The starting design is a 79-residue, three-helix minibinder for the T9SS type A sorting domain-containing protein of a Chlorobiota bacterium.

Target sequence: MKQALRILMWLGATVALWASWSSPPQTGSSPPILQPSLQQSDRRTIADSLPRENRIHSIRESNGEYLLVIELATDQMRLDIGVYNLLGKRVATVYQGRAAAGVREYPIPTAGLPNGIYICVVQGNGFRLAQKFALSR

Starting design: SDEEMEKYEEEFKERVIRFYEENGRNPSEEAMREFRKEMHRFRREAKEKHYGDEDDEDDEIFRNFLTRFLIRELYEEFQ

Backbone model:
């Protein structure tokens, strides 16, 4: 269930161990207390126009066609999405150009590619994301 | 040729599998470093044989990133 996080963890989860402190536990007398739905309610949702994060949601396959689903945190002036083989050679271009923030979907051109393992790489301003996929037809 | 690529992919996967079988889920930093060196060499030799030797250094830096990514990704397939 939590596999996607593991794959991107080579960010080197450099831990700051400054969480020097945790508050003492509640004494447990606070049912609804505590301000249950209030503070953590709609304010967060409404004011949460940011931060969105750049990420690859999925590569979906249907009837031999592959669809890349990504999320962009900000508008991109030069988004570059390519497909690479295991030798690191670029074998297809998914998209190059401007892209608005938000969820985007791109068909992955796979015509002429032999079956095998490929890497889809999404590059933009200040980020690079990768997702492996297997082409099987 | 496509046949050469298929053989390379199979060998790449076999080497990754063997590495984790021999070193466990959490290989030492030293073992991982040496394995990555081996795999970078393996990929470069295969690419030169298949495509020739025309890339600049920036392309190789990017290809090394892809190799490191694949080593981690292929391990996940064996879980």
């Amino acid at each position: 269930m939590k596999q996607a996080l593991r794959i991107l963890m080579w960010l080197g989860a450099t831990v700051a161990l400054w969480a020097s402190w945790s508050s003492p536990p509640q004494t447990g007398s606070s049912p609804p207390i505590l301000q249950p739905s209030l503070q953590q309610s709609d304010r967060r949702t409404i004011a949460d126009s940011l931060p969105r994060e750049n990420r690859i949601h999925s590569i979906r396959e249907s009837n031999g066609e592959y669809l890349l689903v990504i999320e962009l945190a900000t508008d991109q002036m030069r988004l570059d999405i390519g497909v690479y083989n295991l030798l690191g050679k670029r074998v297809a271009t998914v998209y190059q150009g401007r892209a608005a923030a938000g969820v985007r979907e791109y068909p992955i051109p796979t015509a002429g590619l032999p079956n095998g393992i490929y890497i889809c790489v999404v590059q933009g301003n200040g980020f690079r994301l990768a997702q492996k996929f297997a082409l099987s037809r | 040729s496509d046949e050469e690529m298929e053989k390379y992919e199979e060998e790449f996967k076999e080497r990754v599998i063997r590495f984790y079988e021999e070193n466990g889920r959490n290989p030492s930093e030293e073992a991982m470093r040496e394995f990555r060196k081996e795999m970078h060499r393996f990929r470069r030799e295969a690419k030169e044989k298949h495509y020739g030797d025309e890339d600049d250094e920036d392309d190789e830096i990017f290809r090394n990133f892809l190799t490191r990514f694949l080593i981690r990704e292929l391990y996940e397939e064996f879980q």

The binder's third helix lies across the target's strands, with Phe62, Phe65, Leu66, Phe69 and Leu70 covering a surface that includes target Tyr84, Ile119, Val121, Arg128 and Ala130. The first two helices gather around the target loop bearing Leu86 and Leu87. All structures and effects described here come from computation, and none has been tested by experiment.

The first variant combines Lys47Leu with Asp58Glu and ranks level with the start. Position 47, in the second helix, trades contact with target Leu87 for contact with Lys89 as the pose shifts, while loop position 58 has no stable contact in either form. The start remains the current lead.

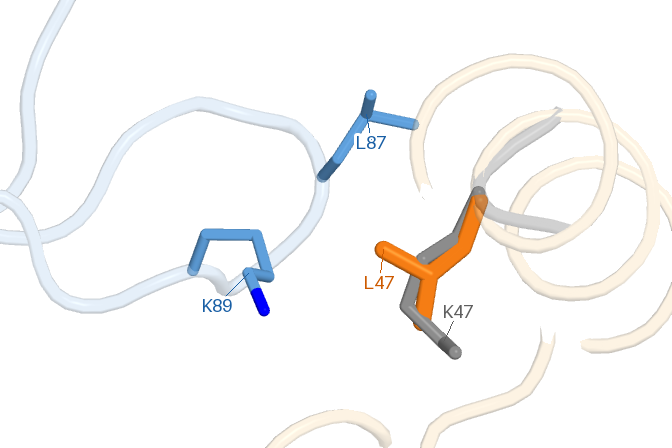
Lys47Leu near target Leu87 and Lys89, with the old side chain gray, the new one orange and target residues blue. These views use one predicted model apiece and draw its polar contacts as dashes; the discussion ignores those that don't recur across predictions.

Phe69Val with Glu73Leu has a strongly negative predicted effect. In the lead, Phe69 spans target Ile119, Ala130, Gln131 and Lys132, and Glu73, a helical turn away, lies against Lys132. The variant cannot be placed reliably on the target, so its contacts are unknown, though losing both a broad ring and a complementary charge is a plausible cause.

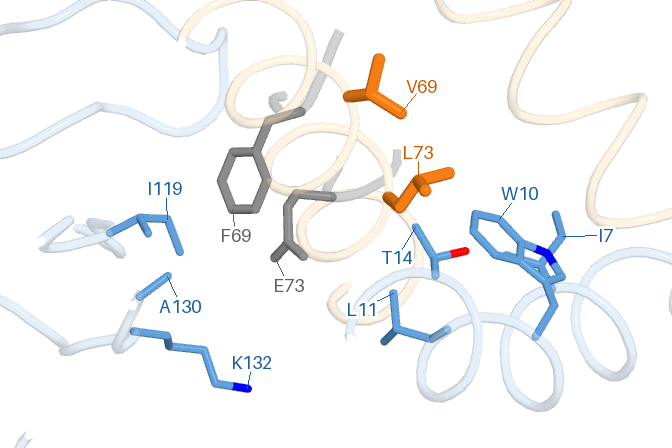
Phe69Val and Glu73Leu with target Ile119, Ala130 and Lys132.

Changing the first helix by Tyr8Ala and Glu9Phe gives a variant that ranks far lower. Tyr8 rests against target Leu86 and Leu87 and hydrogen-bonds to the Leu86 backbone, whereas alanine only grazes Leu87. Phe9 keeps contact with Leu86 and adds Ile117, but the binder shifts, and the new packing apparently fails to compensate.

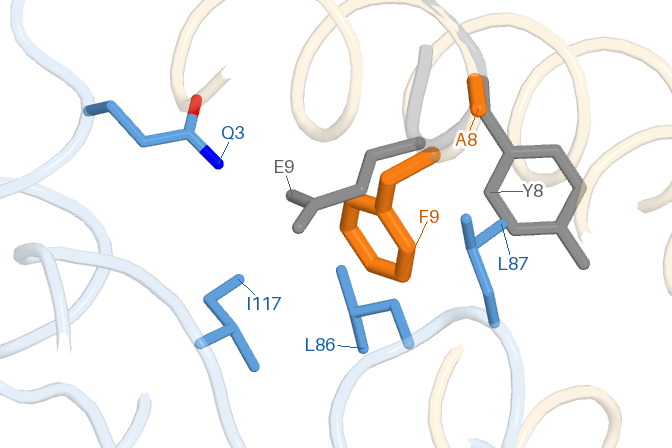
Tyr8Ala and Glu9Phe beside target Leu86, Leu87 and Ile117.

For Phe65Trp with Glu76Gln, the predicted effect is positive. Phe65 lies against target Arg128, and the larger indole keeps that contact while reaching Ala130. Position 76 stays clear of the target, so the wider aromatic face is the likelier source of the gain. Although binder Arg63 loses its hydrogen bond to target Gly88 and Phe69 leaves Lys132, this variant becomes the current lead.

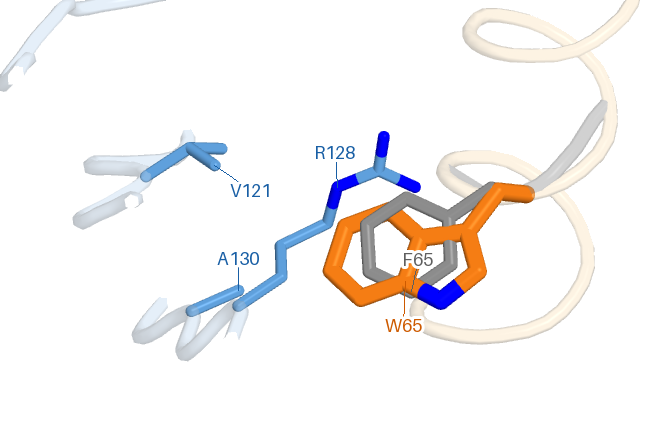
Phe65Trp with target Val121, Arg128 and Ala130.

Glu14Asp together with Glu73Tyr ranks lower. Binder position 14 makes no lasting contact, but Glu73 forms a salt bridge with target Lys132 in the lead. Tyrosine still touches that lysine without pairing with its charge, and hydrogen-bonds to the backbone of target Thr14 in a shifted pose. The bulky ring may fit this edge of the site poorly.

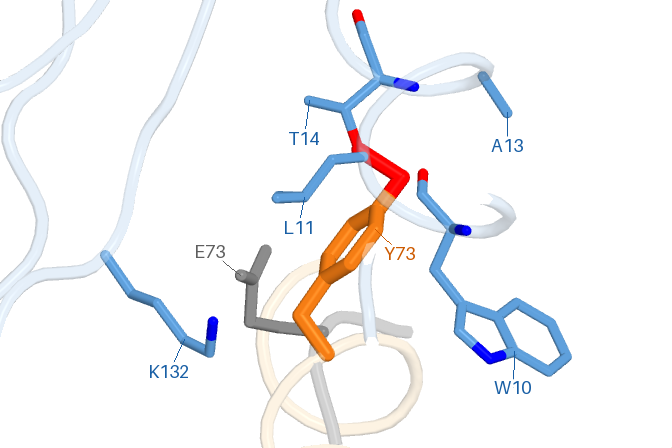
Glu73Tyr near target Thr14 and Lys132.

The predicted effect of Asp2Phe with Arg43Leu is strongly negative. Near the binder's N-terminus, position 2 leaves target Pro114 for Ile7 and Asn115, while position 43 in the second helix stays against Leu87. The binder moves and Tyr8 loses its hold on target Leu86, a rearrangement that either change could drive.

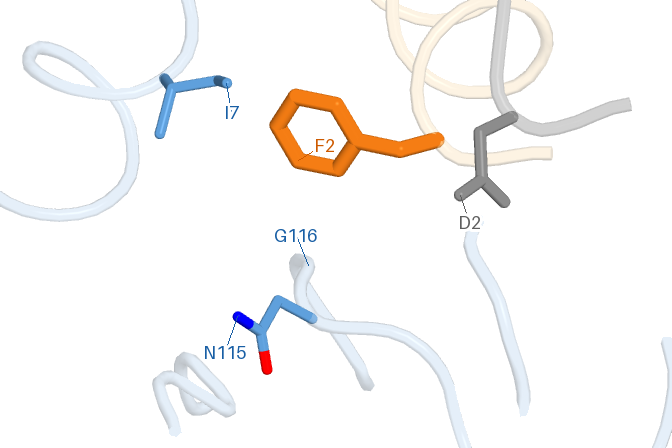
Asp2Phe near target Ile7, Asn115 and Gly116.

A variant carrying Tyr8Leu and Ile17Asn ranks far lower. Leucine keeps contact with target Leu87 but gives up the packing and hydrogen bond at Leu86, probably because it is shorter and has no hydroxyl. Position 17 is outside the interface, though a polar asparagine there could also unsettle the binder's fold.

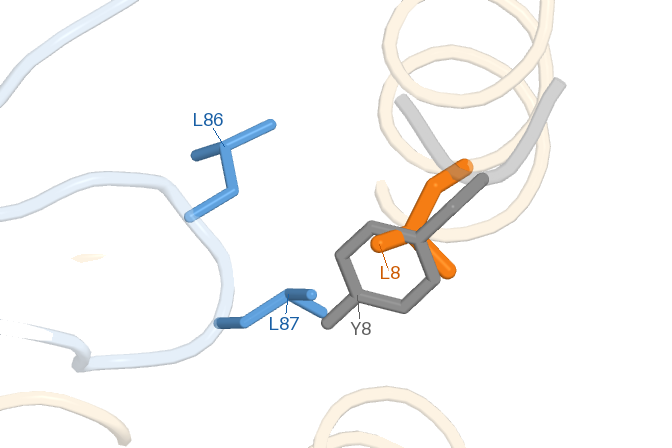
Tyr8Leu beside target Leu86 and Leu87.

Glu73Asn with Phe78Ile has no appreciable predicted effect. Asn73 still touches target Lys132 but loses the salt bridge, and position 78, at the end of the third helix, has no persistent contact. The charge pair thus looks dispensable, and its loss alone is unlikely to explain the earlier results at position 73.

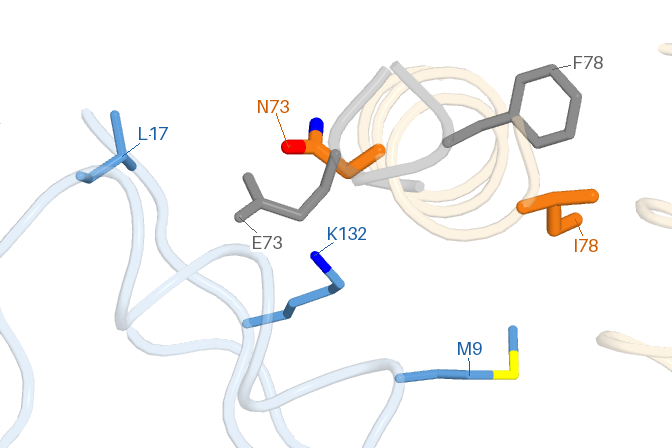
Glu73Asn and Phe78Ile with target Met9, Leu17 and Lys132.

Pairing Tyr8Leu with Trp65Tyr has a strongly negative predicted effect. Tyr65 preserves the contacts with target Arg128 and Ala130, while Leu8 again loses Leu86 and the pose shifts. Three variants lacking Tyr8 have now fallen steeply, which suggests that it matters in this arrangement, although each carries a second change.

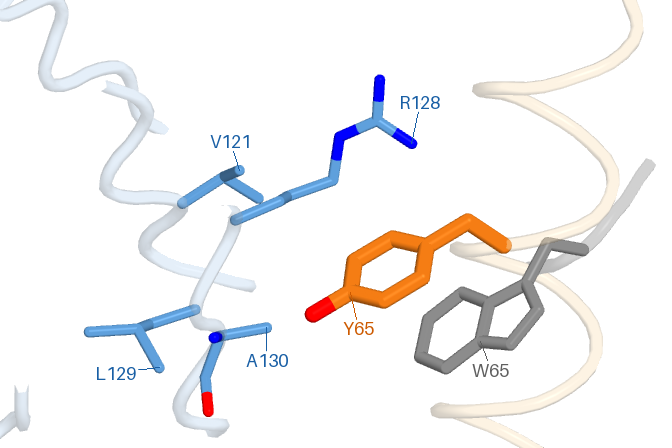
Trp65Tyr with target Val121, Arg128 and Ala130.

Leu66Gly and Phe69Met, in the middle of the third helix, together rank far lower. Glycine gives up leucine's contacts with target Tyr84 and Ile119 and tends to destabilize helices. Methionine retains Ala130 and Gln131 but also loses Ile119. The binder shifts and Phe62 leaves target Val121 and Arg128, consistent with a hollowed-out hydrophobic center.

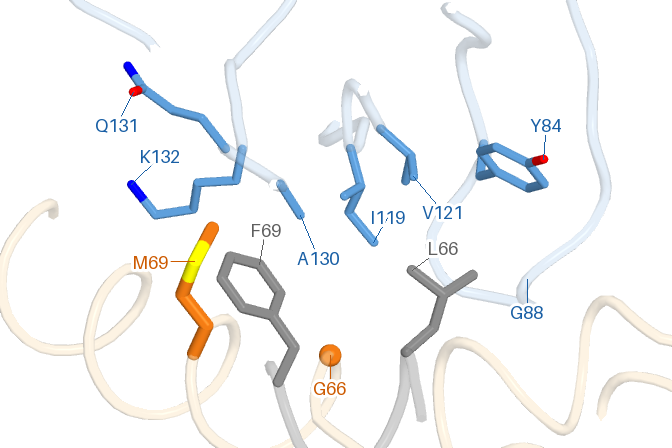
Leu66Gly and Phe69Met over target Tyr84, Ile119, Ala130 and Gln131.

With Trp65Arg and Phe78Tyr, the predicted effect is strongly negative. The indole's packing against target Arg128 and Ala130 gives way to a positive charge close to Arg128, and binder Phe62 also loses that residue as the pose shifts. Since position 78 stays out of contact, lost packing and charge repulsion are the probable causes.

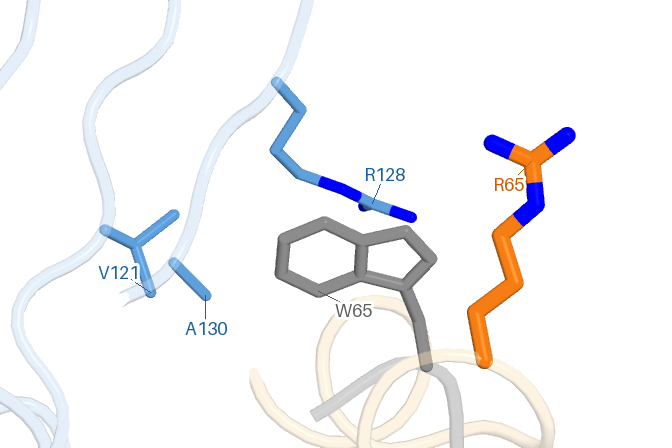
Trp65Arg near target Val121, Arg128 and Ala130.

Ile61Glu combined with Thr67Met ranks higher. Neither third-helix position has a stable target contact beforehand, and Met67 gains none. Glu61, however, forms a salt bridge with target Arg128, complementing the charge of a residue already flanked by binder Phe62 and Trp65. That pairing likely explains the gain, and both changes enter the current lead.

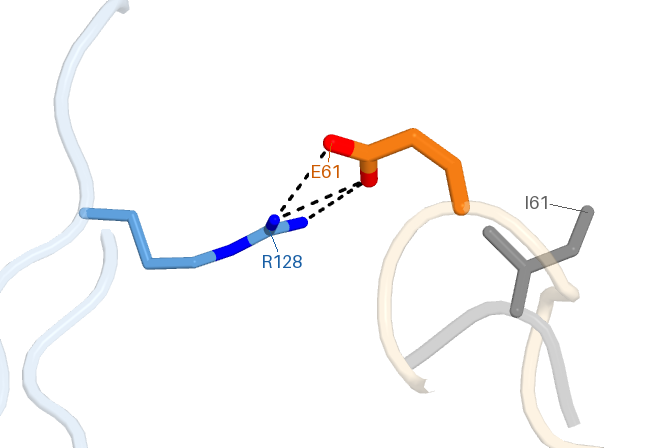
Ile61Glu beside target Arg128.

The variant with Arg43His and Leu70Phe ranks far lower. His43 stays against target Leu87 and adds a hydrogen bond to its backbone. Phe70 keeps leucine's contacts with Leu86 and Ile119 and adds Asn85 and Ile117. Yet the binder shifts and Tyr8 loses its hydrogen bond, so the ring may be too bulky for this space despite touching more of it.

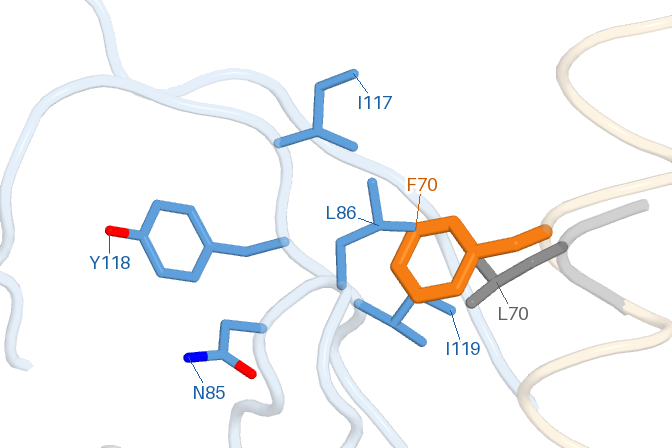
Leu70Phe among target Asn85, Leu86, Ile117 and Ile119.

Leu70Tyr with Arg72Asp has a negative predicted effect. Tyr70 keeps target Leu86 but exchanges Ile119 for Ile117 and Lys132, while binder Glu73 loses its packing against Lys132. Position 72 has no lasting contact either way. A second aromatic residue faring poorly at position 70 supports the idea of limited room.

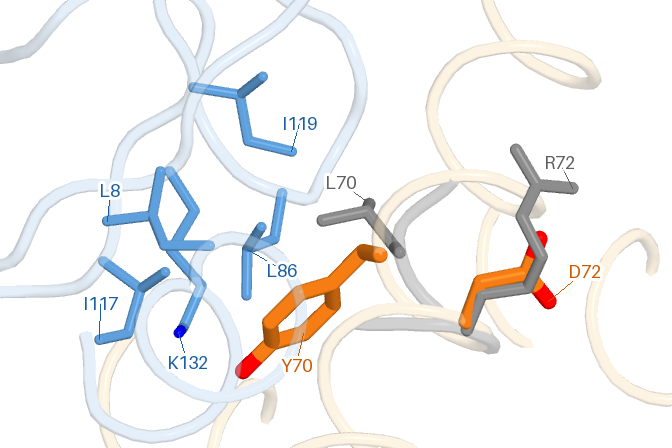
Leu70Tyr and Arg72Asp with target Leu86, Ile117, Ile119 and Lys132.

Introducing Arg43Ala and Leu70Ile gives a positive predicted effect. Ala43 still touches target Leu87, and Ile70 still touches Leu86 and Ile119, but the binder settles differently. In its second helix, Ala46 meets Leu87, and Lys47 hydrogen-bonds to the Leu87 backbone and lies against Lys89. These contacts may compensate for Tyr8, which leaves Leu86. The credit cannot be divided between the changes, and both pass into the current lead.

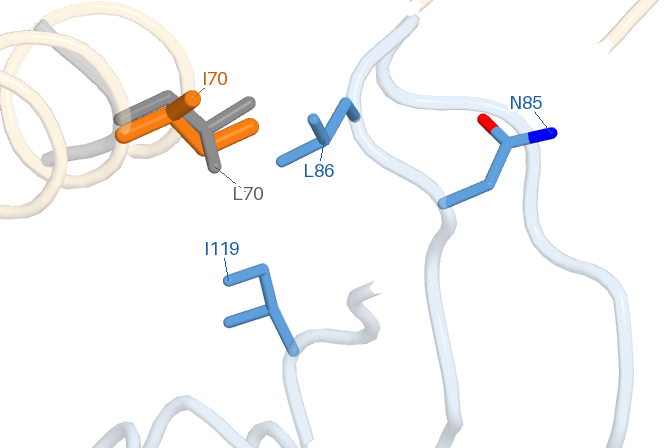
Leu70Ile with target Asn85, Leu86 and Ile119.

Asn26Glu with Asn64Ser leaves the ranking about where it was. Position 26 sits in a loop and position 64 in the third helix, and neither engages the target before or after. The lead is retained.

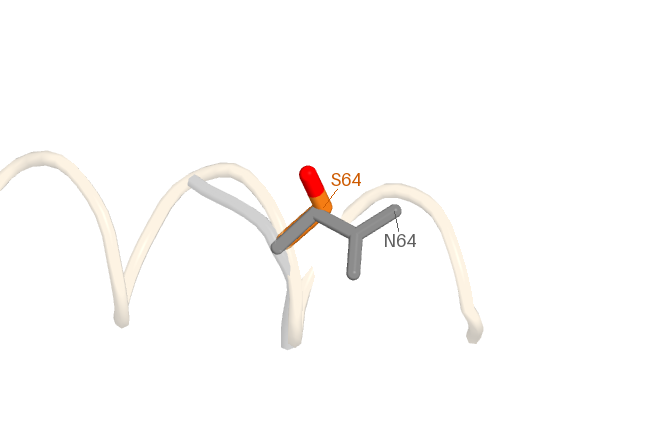
Asn64Ser, with no target residue near enough to be drawn.

Glu9Ile and Phe62Glu together rank lower. Ile9 adds target Leu87 to the existing Leu86 contact. Phe62 covers Tyr84, Val121, Gln123 and Arg128, whereas glutamate keeps only Arg128 and a hydrogen bond to Gln123, in a shifted pose. An acid suits position 61, but its neighbor seems to need a hydrophobic ring.

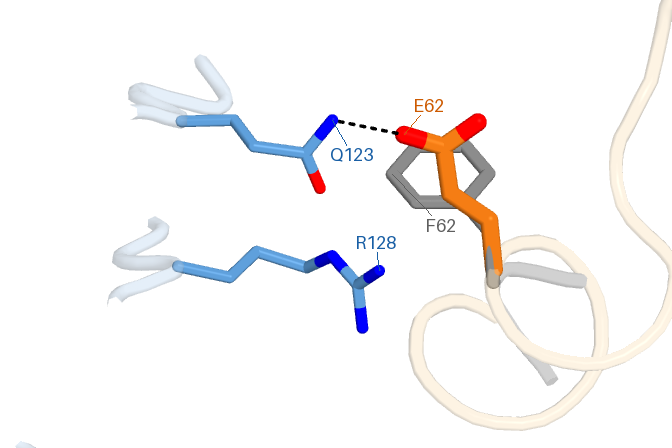
Phe62Glu near target Gln123 and Arg128.

For Glu6Ala with Leu74Met, the predicted effect is neutral. Position 6 is away from the interface. Leu74 only brushes target Ile117, while the longer methionine reaches both Leu86 and Ile117. The contacts do not explain why this extra packing brings no gain, and the lead is unchanged.

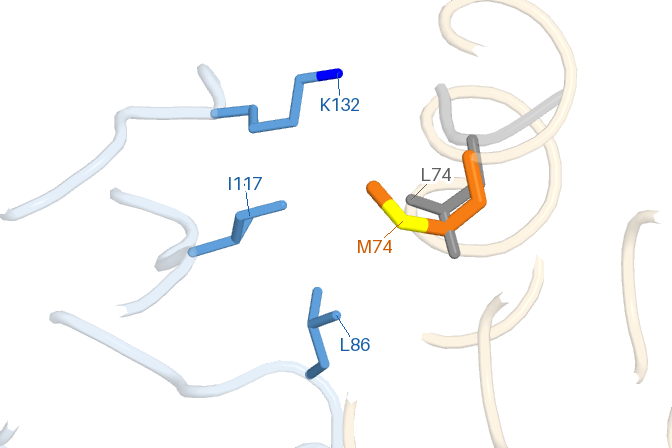
Leu74Met near target Leu86, Ile117 and Lys132.

Trp65Leu with Arg72Glu ranks far lower. Trp65 covers target Val121, Arg128 and Ala130 in this lead, but leucine scarcely reaches Arg128, and position 72 remains out of contact. Binder Tyr8 regains Leu86, while Lys47 and Glu54 lose Lys89. Removal of the broad indole is the most plausible cause of the fall.

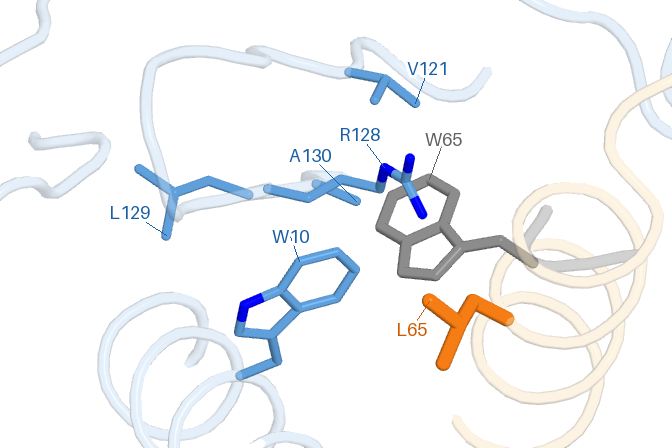
Trp65Leu with target Val121, Arg128 and Ala130.

The best design overall carries Arg43Ala, Ile61Glu, Phe65Trp, Thr67Met, Leu70Ile and Glu76Gln. It ranks far higher than the start, and its interface is predicted with confidence.

Final design: SDEEMEKYEEEFKERVIRFYEENGRNPSEEAMREFRKEMHRFAREAKEKHYGDEDDEDDEEFRNWLMRFIIRELYQEFQ

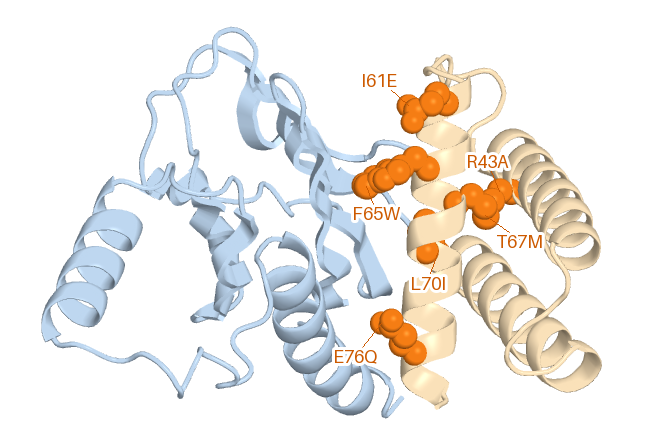
The final complex, with the target pale blue, the binder pale orange and side chains that differ from the start as orange spheres.

Against this target, the predictions favor a helix that covers the strands with well-fitted hydrophobic side chains. Binder Phe62 and Trp65 supply broad aromatic faces around target Val121 and Arg128, Leu66 and Phe69 cover Ile119, and position 70 appears to suit isoleucine or leucine between Leu86 and Ile119. At the rim, an acid at binder position 61 complements target Arg128, while position 73 accepts glutamate or asparagine beside Lys132.

The target loop from Asn85 to Lys89 provides a second hold. In the best design, binder Ala43 and Ala46 sit against Leu87, Lys47 bonds to its backbone, Tyr51 bonds to Asn85, and Glu54 pairs with Lys89. Tyr8 appears important until the second helix takes up this closer fit.

Because the changes come in pairs, these preferences are inferences. The predictions argue against smaller side chains at binder positions 65, 66 and 69, an acid at 62, a positive charge facing target Arg128, and aromatic rings at 70 or 73.